# Shaping a nanobody interface against a DUF3293 protein

The starting design was a 115-residue nanobody, modelled against two helices and the adjoining loops of a DUF3293 domain-containing protein from Idiomarina. All structures and outcomes described here came from computer prediction, and none was measured at the bench.

Target sequence: MDKQLMQAYQATNYVIDTQPPVTVRIGQSARALLKSATAIRSLSIITGYNPRSHRVSDAVNAAAHQRLRTAIHAVPGADIMATSVAQDPNQQWPDERGFLVANLSMEALSVLARGFDQHAVVWMPAPEFIAEVVVVDSSIA

Starting nanobody: QVQLQESGGGLVQPGGSLRLSCAASGSISGFLFMGWYRQPPGKQREWVATIFSNGVIKYADSVKGRFAISRDNAKNTVYLQMNDLKPEDTAVYYCNAVTRDEFSWGQGTQVTVSS

Structure prediction before any mutation:
Amino acid sequence: MDKQLMQAYQATNYVIDTQPPVTVRIGQSARALLKSATAIRSLSIITGYNPRSHRVSDAVNAAAHQRLRTAIHAVPGADIMATSVAQDPNQQWPDERGFLVANLSMEALSVLARGFDQHAVVWMPAPEFIAEVVVVDSSIA
Amino acid sequence: QVQLQESGGGLVQPGGSLRLSCAASGSISGFLFMGWYRQPPGKQREWVATIFSNGVIKYADSVKGRFAISRDNAKNTVYLQMNDLKPEDTAVYYCNAVTRDEFSWGQGTQVTVSS
């Protein structure tokens, strides 16, 4: 993993489309998203935007976003809880839309992220749901 | 546009075995995952098993130890080996496939477990 790319993930604001919106940052707990005790084993944030960390058109990103939604719905036991927006606070990278997903296993998450040419995902396992960056493709293109 | 065709269903006695096949119209080596679902009479479709492109396999609790999912990339086919069949396994079985670009279902194959 490129050190600069890891630092970019750590600086990112992951704004979750809840009412009211919740911002998740790497190293912080996402338990606020759960409201009450449930049988949620993990939360994750995954995007289809800008594969291989290269900017593509809005139309290409929107299509990938919809295809990712369909793929997540097909994973047994996974539940899309909200959409997300990954925002660079320095505005040096465009916003990336994605999904907050409950109960997506690391194995399934890795397959989806690699299939959409993403280097890393945000992983928030029970019981603390502390957000961490997990590299799913160490092969940098 | 991947087309999926199930086969191998039929009538079998309790305790018997069947092997379902799901043939794809194209290469399955690029699929993210493929799986089997079933729809029992009068009930909603339910998940049975999934095989991911990285080789990870998951099963519904009701079939663990009795069913085995596998794939053959050379034949572009996914299989469901069903052993120790029970009347509650009676259903139409559907395969599905998920790629980056599309989500596909087969037409279904009937499995009936009856004495």
């Amino acid at each position: 993993m490129d050190k600069q790319l890891m630092q970019a993930y750590q600086a990112t604001n992951y704004v979750i489309d809840t009412q009211p919106p919740v911002t998740v940052r790497i190293g912080q707990s996402a338990r606020a998203l759960l409201k009450s005790a449930t049988a949620i084993r993990s939360l994750s944030i995954i995007t289809g935007y800008n594969p291989r960390s290269h900017r593509v058109s809005d139309a290409v990103n929107a299509a990938a976003h919809q295809r990712l939604r369909t793929a997540i719905h097909a994973v047994p036991g996974a539940d899309i809880m909200a959409t997300s927006v990954a925002q660079d606070p320095n505005q040096q990278w465009p916003d990336e839309r994605g999904f907050l997903v409950a109960n997506l296993s690391m194995e399934a998450l890795s397959v989806l992220a690699r299939g959409f040419d993403q280097h890393a995902v945000v992983w928030m396992p029970a019981p603390e749901f502390i957000a961490e960056v997990v590299v799913v493709d160490s092969s940098i293109a | 546009q991947v087309q999926l065709q199930e086969s191998g269903g039929g009538l079998v006695q309790p305790g018997g075995s069947l092997r379902l096949s799901c043939a794809a119209s194209g290469s399955i080596s690029g699929f993210l995952f493929m799986g089997w679902y079933r729809q029992p009479p009068g009930k909603q479709r339910e998940w049975v098993a999934t095989i991911f492109s990285n080789g990870v396999i998951k099963y519904a609790d009701s079939v663990k130890g009795r069913f085995a999912i596998s794939r053959d990339n050379a034949k572009n086919t996914v299989y469901l080996q069903m052993n120790d069949l029970k009347p509650e396994d009676t259903a139409v079985y559907y395969c599905n496939a998920v790629t980056r670009d599309e989500f596909s279902w087969g037409q279904g194959t009937q499995v009936t477990v009856s004495s």

Residues are numbered sequentially along each chain, not by an antibody scheme, and belong to the nanobody unless assigned to the target.

Along the first helix and the loop after it, Phe33 of CDR1 lay against target Ala74 and Val75. From the framework, Tyr37 hydrogen-bonded to the backbone of target Ala74, and Trp47 rested on target Pro76. In CDR3, Val98 met target Ala71, Phe103 covered target Thr70 and Ala74, and Asp101 formed a salt bridge with target Arg67.

CDR2 faced the second helix, with Phe52 on target Ala108 and Val111, Asn54 on target Val111, and Val56 on target Glu107. Arg100 of CDR3 reached the end of that helix. Each step was compared with the baseline, the best design up to that point.

## The second helix and its surroundings

Step 1 changed Arg100 to Tyr and was predicted to impair binding severely. Arginine had hydrogen-bonded to the backbone of target Gly115, leaned on target Phe116 and formed a salt bridge with target Asp117. The variant could not be placed reliably, plausibly because tyrosine lacks both the positive charge and the flexible reach.

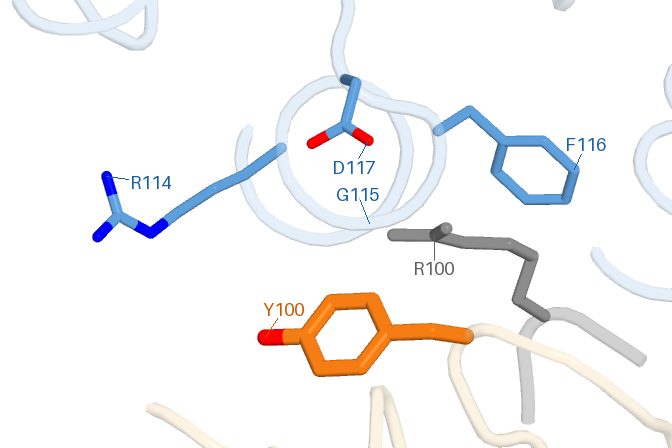
Arg100 to Tyr, with the old side chain in gray, the new one in orange, and target Arg114, Gly115, Phe116 and Asp117 in blue. These views use one predicted model apiece and draw its polar contacts as dashes; the text counts only contacts that most of the models share.

Step 2 combined Phe52 to Val with Val98 to Ser and came out far behind in the prediction. No dependable binding arrangement emerged. Both mutations removed nonpolar surface, one over target Ala108 and Val111 and the other over target Ala71, so either could have been responsible.

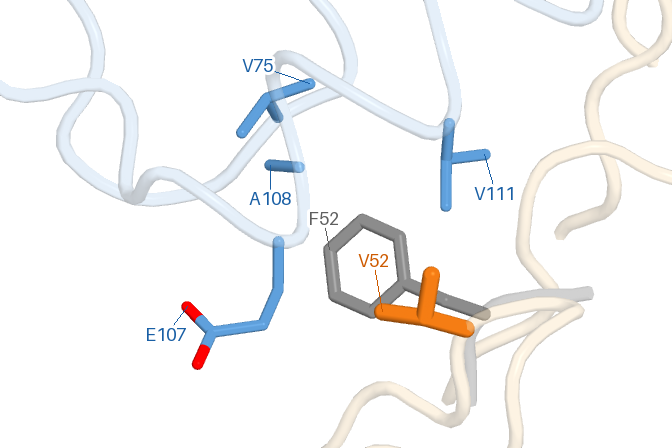
Phe52 to Val beside target Val75, Glu107, Ala108 and Val111.

In step 3, Asn54 to Tyr and Phe103 to Tyr were predicted to be very harmful, leaving the nanobody's position uncertain. A large ring may have been awkward beside target Val111, or an added hydroxyl beside target Thr70 and Ala74.

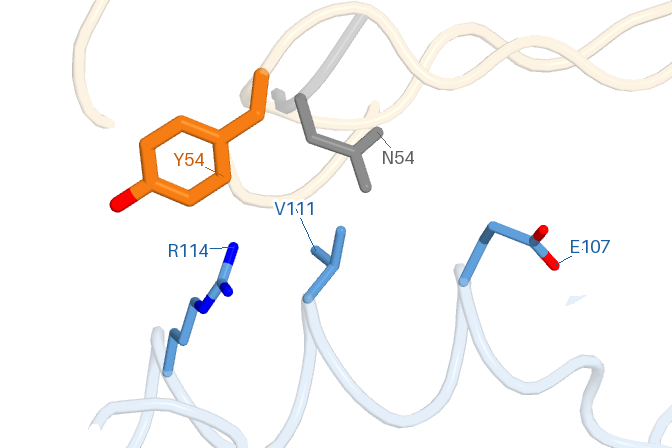
Asn54 to Tyr near target Glu107, Val111 and Arg114.

Step 4, Phe33 to Leu with Asn54 to Gln, fell far behind in the prediction and yielded no trustworthy complex. It replaced the flat ring on target Ala74 and Val75 with a branched chain and lengthened the amide beside target Val111. The two effects could not be separated here.

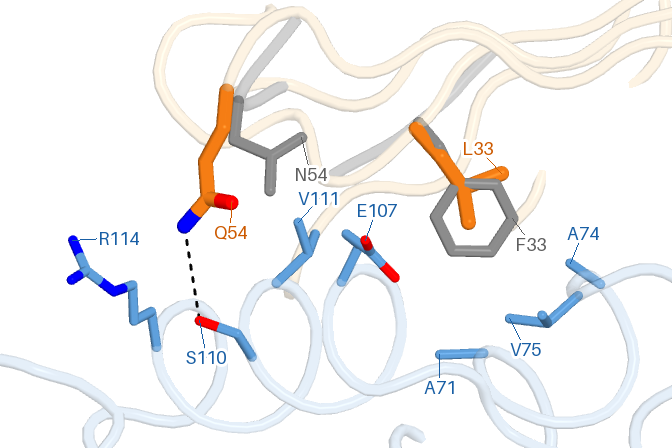
Phe33 to Leu and Asn54 to Gln, with target Ala71, Ala74, Val75, Glu107 and Val111.

Step 5 made a single mutation, Phe52 to Leu, which was predicted to impair binding greatly. The nanobody no longer had a clear placement. Since leucine is also hydrophobic, the patch at target Ala108 and Val111 seemed to need the breadth of a ring as well as nonpolar character.

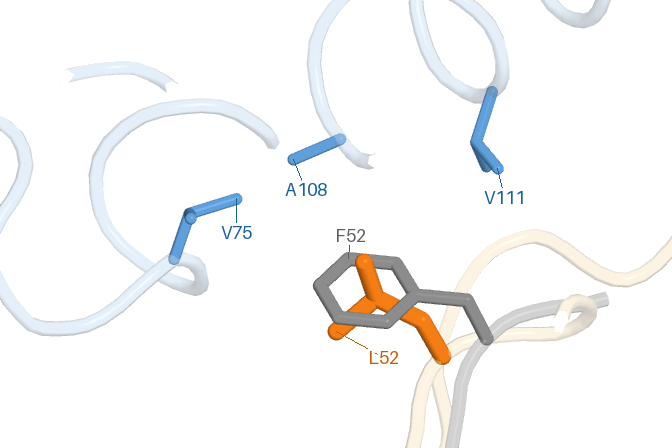
Phe52 to Leu facing target Val75, Ala108 and Val111.

## CDR2 and the flanking loops

Step 6 paired Ser53 to Pro with Phe103 to Tyr, and the prediction put it far behind, without a reliable complex. Ser53 had only grazed target Val111, but proline restricts the backbone and may have distorted CDR2. Tyrosine in place of the phenylalanine on target Thr70 and Ala74 was again a suspect, though it was not tested alone.

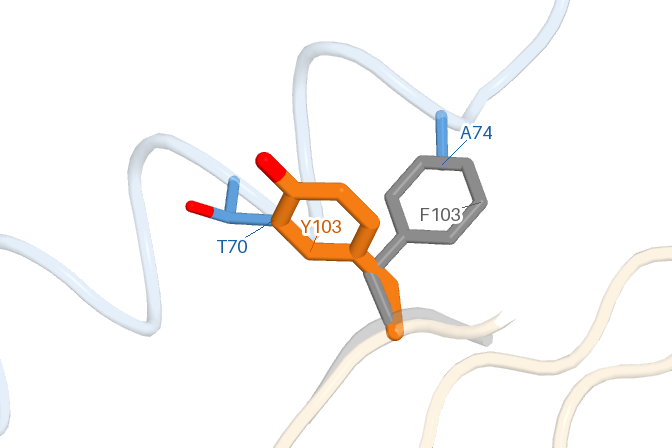
Phe103 to Tyr, overlaid on the earlier design's pose, beside target Thr70 and Ala74.

Step 7 introduced Phe52 to Tyr and Asp101 to Tyr, which together were predicted to improve binding. Tyr52 kept a ring against target Ala108 and Val111. Tyr101 exchanged the salt bridge for packing against target Arg67, a reasonable partner because aromatic rings associate well with arginine. Tyr37 lost its hydrogen bond to target Ala74, and the contacts alone did not explain the net gain. Both mutations entered the baseline.

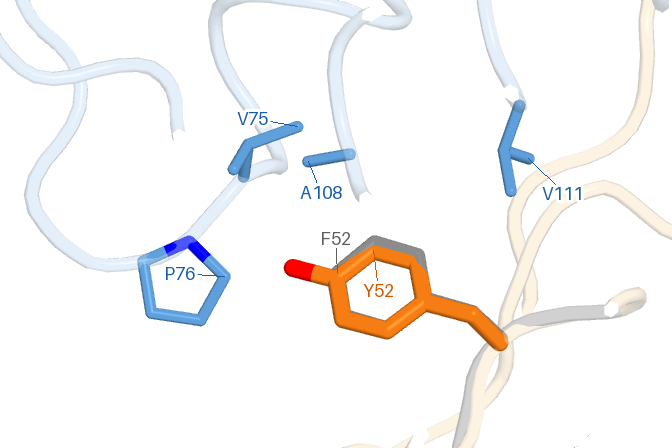
Phe52 to Tyr among target Val75, Pro76, Ala108 and Val111.

In step 8, Leu32 to Pro and Tyr52 to Asn were predicted to be highly harmful, and no convincing placement remained. Asparagine removed the ring from target Ala108 and Val111. Leu32 had brushed both target helices, and proline there may also have bent CDR1 next to Phe33.

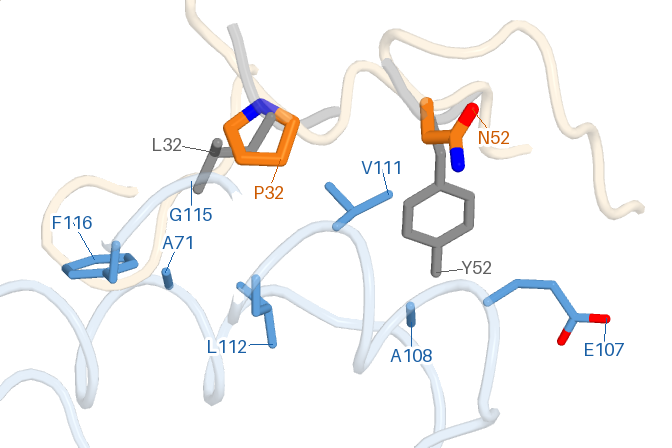
Tyr52 to Asn and Leu32 to Pro, overlaid on the earlier pose, with target Ala71, Ala108, Val111, Leu112 and Phe116.

Step 9 changed Val56 to Thr and came out ahead in the prediction. Both side chains lay against target Glu107. Threonine has nearly the shape of valine, with a hydroxyl replacing one methyl, which may better suit a charged neighbor, although no new hydrogen bond appeared. Thr56 was carried forward.

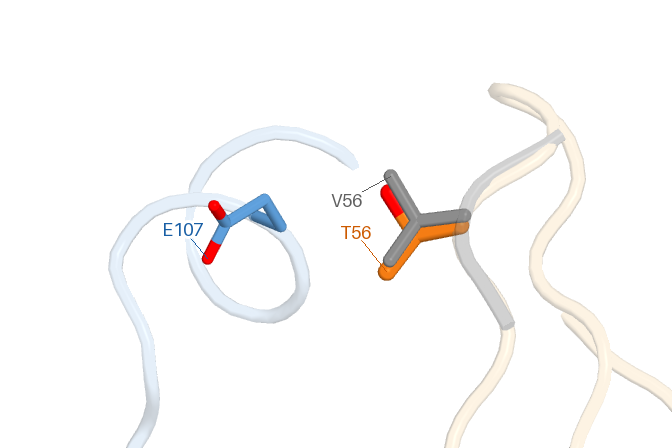
Val56 to Thr next to target Glu107.

Step 10, Tyr101 to Val, was predicted to impair binding. In this baseline Tyr101 touched target Arg67 only lightly, as did valine, but neighboring Arg100 lost its salt bridge to target Asp117. Position 101 may therefore have influenced how CDR3 presented that arginine.

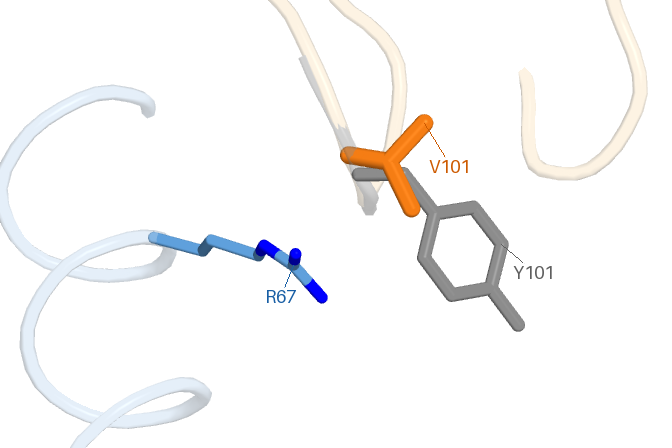
Tyr101 to Val next to target Arg67.

Step 11 combined Tyr52 to Trp with Phe103 to Glu and was predicted to be helpful. The larger ring retained target Ala108 and Val111 and also reached target Val75 and Leu112, linking the two sides of the site. Glu103 barely reached target Thr70 and Ala74, while Arg100 recovered its hydrogen bond to target Gly115, which had lapsed in the baseline. Broader hydrophobic packing was a plausible explanation, but neither mutation was isolated. Both joined the baseline.

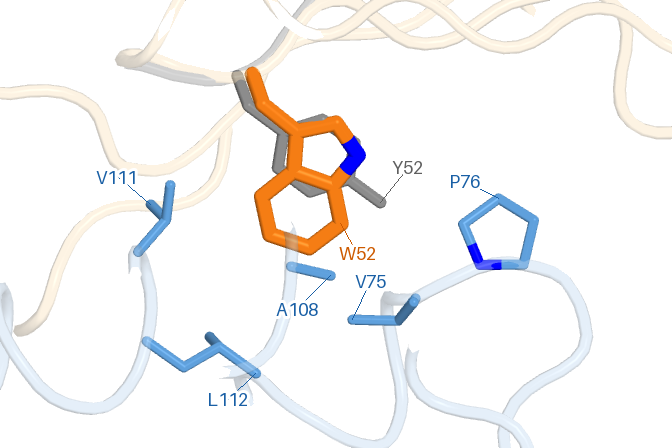
Tyr52 to Trp among target Val75, Pro76, Ala108, Val111 and Leu112.

## CDR3 across the two helices

Step 12 changed Val98 to Ala and came out far behind in the prediction, with no well-defined complex. Valine had rested on target Ala71. Because that partner is so small, removing two methyl groups probably left a gap that the target could not fill.

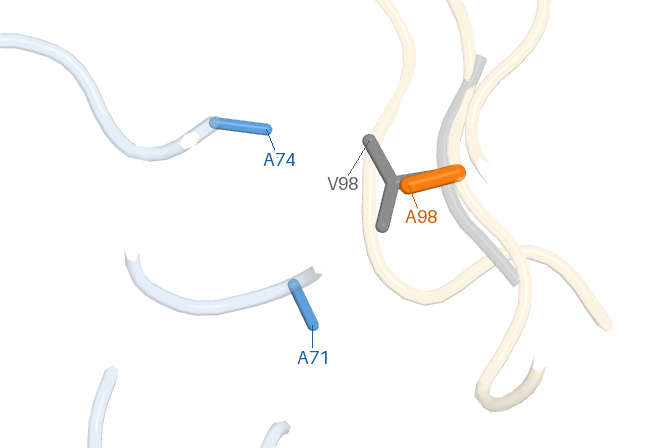
Val98 to Ala, overlaid on the earlier pose, near target Ala71 and Ala74.

In step 13, Arg100 to Glu with Tyr101 to Phe was predicted to impair binding sharply, and the nanobody's placement became unreliable. Glutamate would bring a negative charge toward target Asp117, and its side chain could not donate a hydrogen bond to target Gly115. This seemed a likelier cause than losing the hydroxyl from the ring on target Arg67, though both could have contributed.

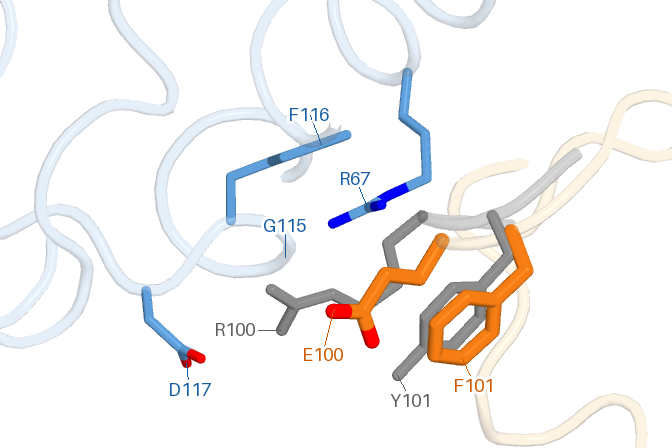
Arg100 to Glu and Tyr101 to Phe, overlaid on the earlier pose, with target Arg67, Gly115, Phe116 and Asp117.

## CDR1 and the edges of the site

Step 14 paired Phe33 to Leu with Thr99 to Asn and was predicted to be very harmful. The nanobody shifted, with Leu33 meeting target Ala71 instead of target Ala74 and Val75. Asn99 skimmed target Arg67, whereas threonine had made no consistent contact.

Elsewhere, Leu32 moved from target Val111 to target Gly115 and Phe116, and Trp47 picked up target Ala74. Trp52 lost target Ala108, and Asn54 lost a hydrogen bond it had by then formed to the backbone of target Glu107. The new contacts apparently did not compensate for those surrendered.

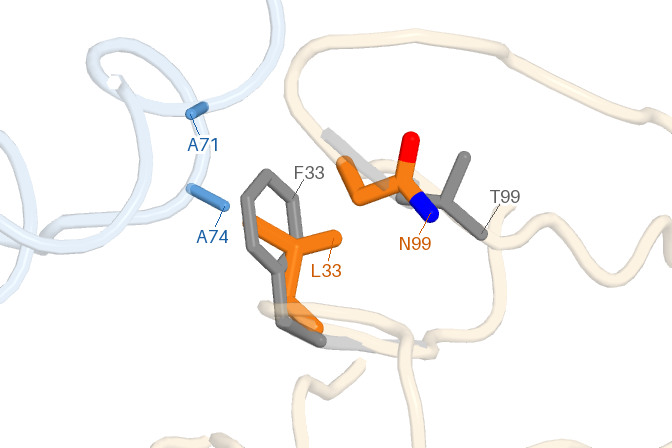
Phe33 to Leu and Thr99 to Asn, with the old binder overlaid on the new pose, near target Ala71 and Ala74.

Step 15, Leu32 to Val with Tyr101 to Phe, landed far behind in the prediction and gave no credible arrangement. The shorter valine may have failed to reach target Val111, against which Leu32 now sat. However, step 13 had also placed phenylalanine opposite target Arg67, so the missing hydroxyl could not be dismissed.

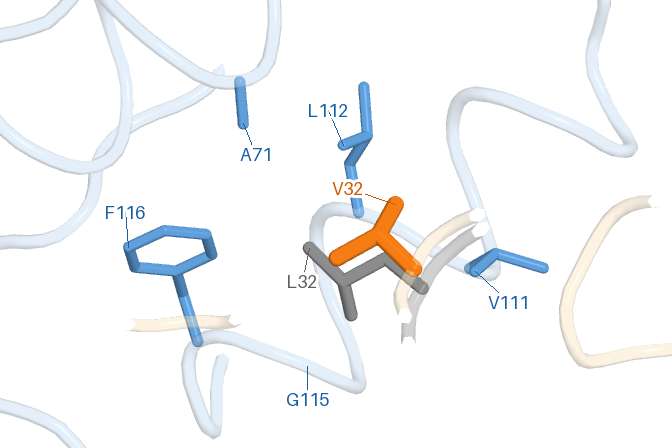
Leu32 to Val, overlaid on the earlier pose, among target Ala71, Val111, Leu112, Gly115 and Phe116.

Step 16 combined Asn54 to His with Tyr101 to Asp and came out behind in the prediction. Histidine lay against target Glu107 and Val111 but lacked asparagine's hydrogen bond to the backbone, and Thr56 lost its contact with target Glu107. Asp101 restored the original salt bridge to target Arg67. The setback could have reflected disturbance of CDR2, removal of the Tyr101 ring, or both.

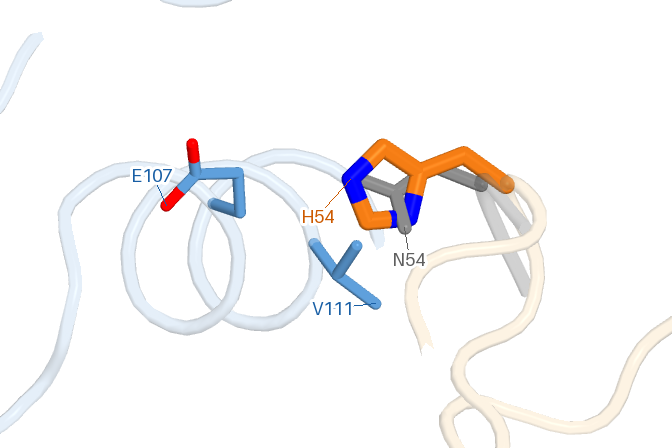
Asn54 to His beside target Glu107 and Val111.

In step 17, Phe33 to Leu and Tyr101 to Asp were predicted to impair binding severely. One ring was taken from target Ala74 and Val75 and another from target Arg67. The complex was too uncertain to show whether the aspartate's salt bridge returned.

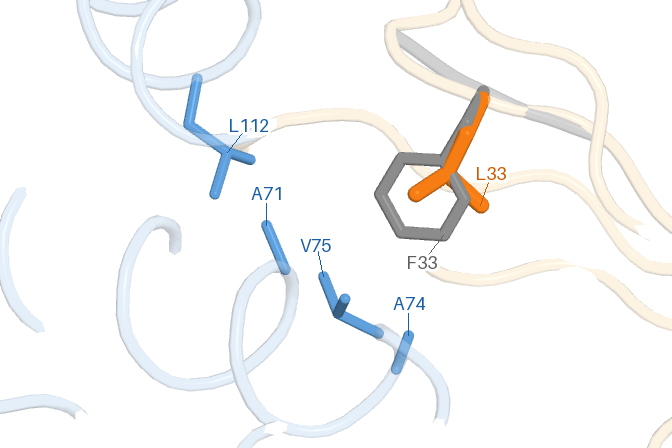
Phe33 to Leu, overlaid on the earlier pose, with target Ala71, Ala74, Val75 and Leu112.

Step 18 changed Phe33 to Leu alone and came out far behind in the prediction, again without a reliable placement. Leucine presumably could not reproduce the ring's flat contact with target Ala74 and Val75. This mutation could thus have accounted for steps 4, 14 and 17, although that did not show its partners to be harmless.

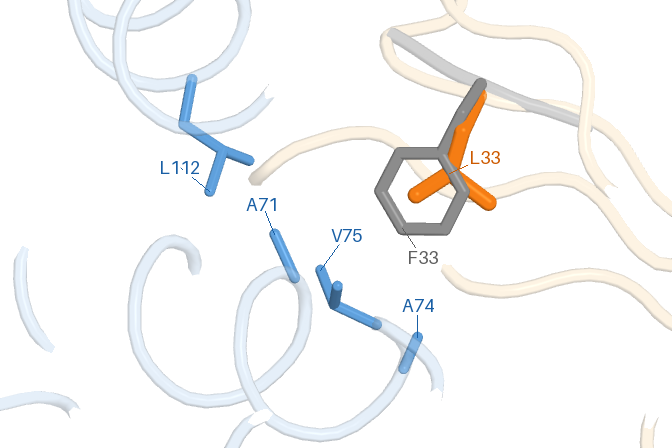
Phe33 to Leu near target Ala71, Ala74, Val75 and Leu112, shown on the earlier pose.

## The whole interface

The best design was that of step 11, carrying Phe52 to Trp, Val56 to Thr, Asp101 to Tyr and Phe103 to Glu. It came out far ahead of the starting nanobody in the prediction, and its interface was modelled with confidence.

Final nanobody: QVQLQESGGGLVQPGGSLRLSCAASGSISGFLFMGWYRQPPGKQREWVATIWSNGTIKYADSVKGRFAISRDNAKNTVYLQMNDLKPEDTAVYYCNAVTRYEESWGQGTQVTVSS

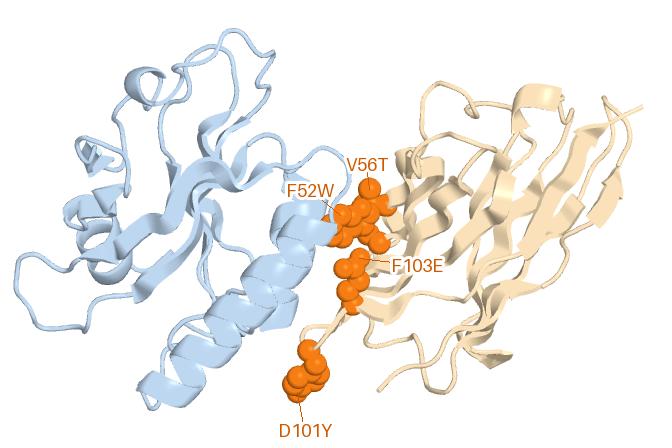
The final complex, with the target in pale blue, the nanobody in pale orange and the side chains that differ from the start as orange spheres.

The predictions favored a hydrophobic center with broad rings against the target's small nonpolar side chains: Phe33 on target Ala74 and Val75, and an aromatic at position 52, where tryptophan spanned target Val75, Ala108, Val111 and Leu112. Val98 on target Ala71, Leu32 on target Val111 and the unvaried Trp47 on target Pro76 completed this surface.

At the edges they favored Arg100 for target Gly115, Phe116 and Asp117, and the small polar Asn54 and Thr56 beside target Glu107. Tyrosine was preferred to valine at position 101, opposite target Arg67, while position 103 did not need a ring when Trp52 was present. Of the retained mutations, only Val56 to Thr was isolated as a predicted gain.

The clearest things to avoid were leucine in place of the ring at 33 or 52, a smaller side chain at 98, and loss of the arginine at 100. Proline at 32 or 53 and larger residues at 54 were also disfavored, though only ever in combination with other mutations.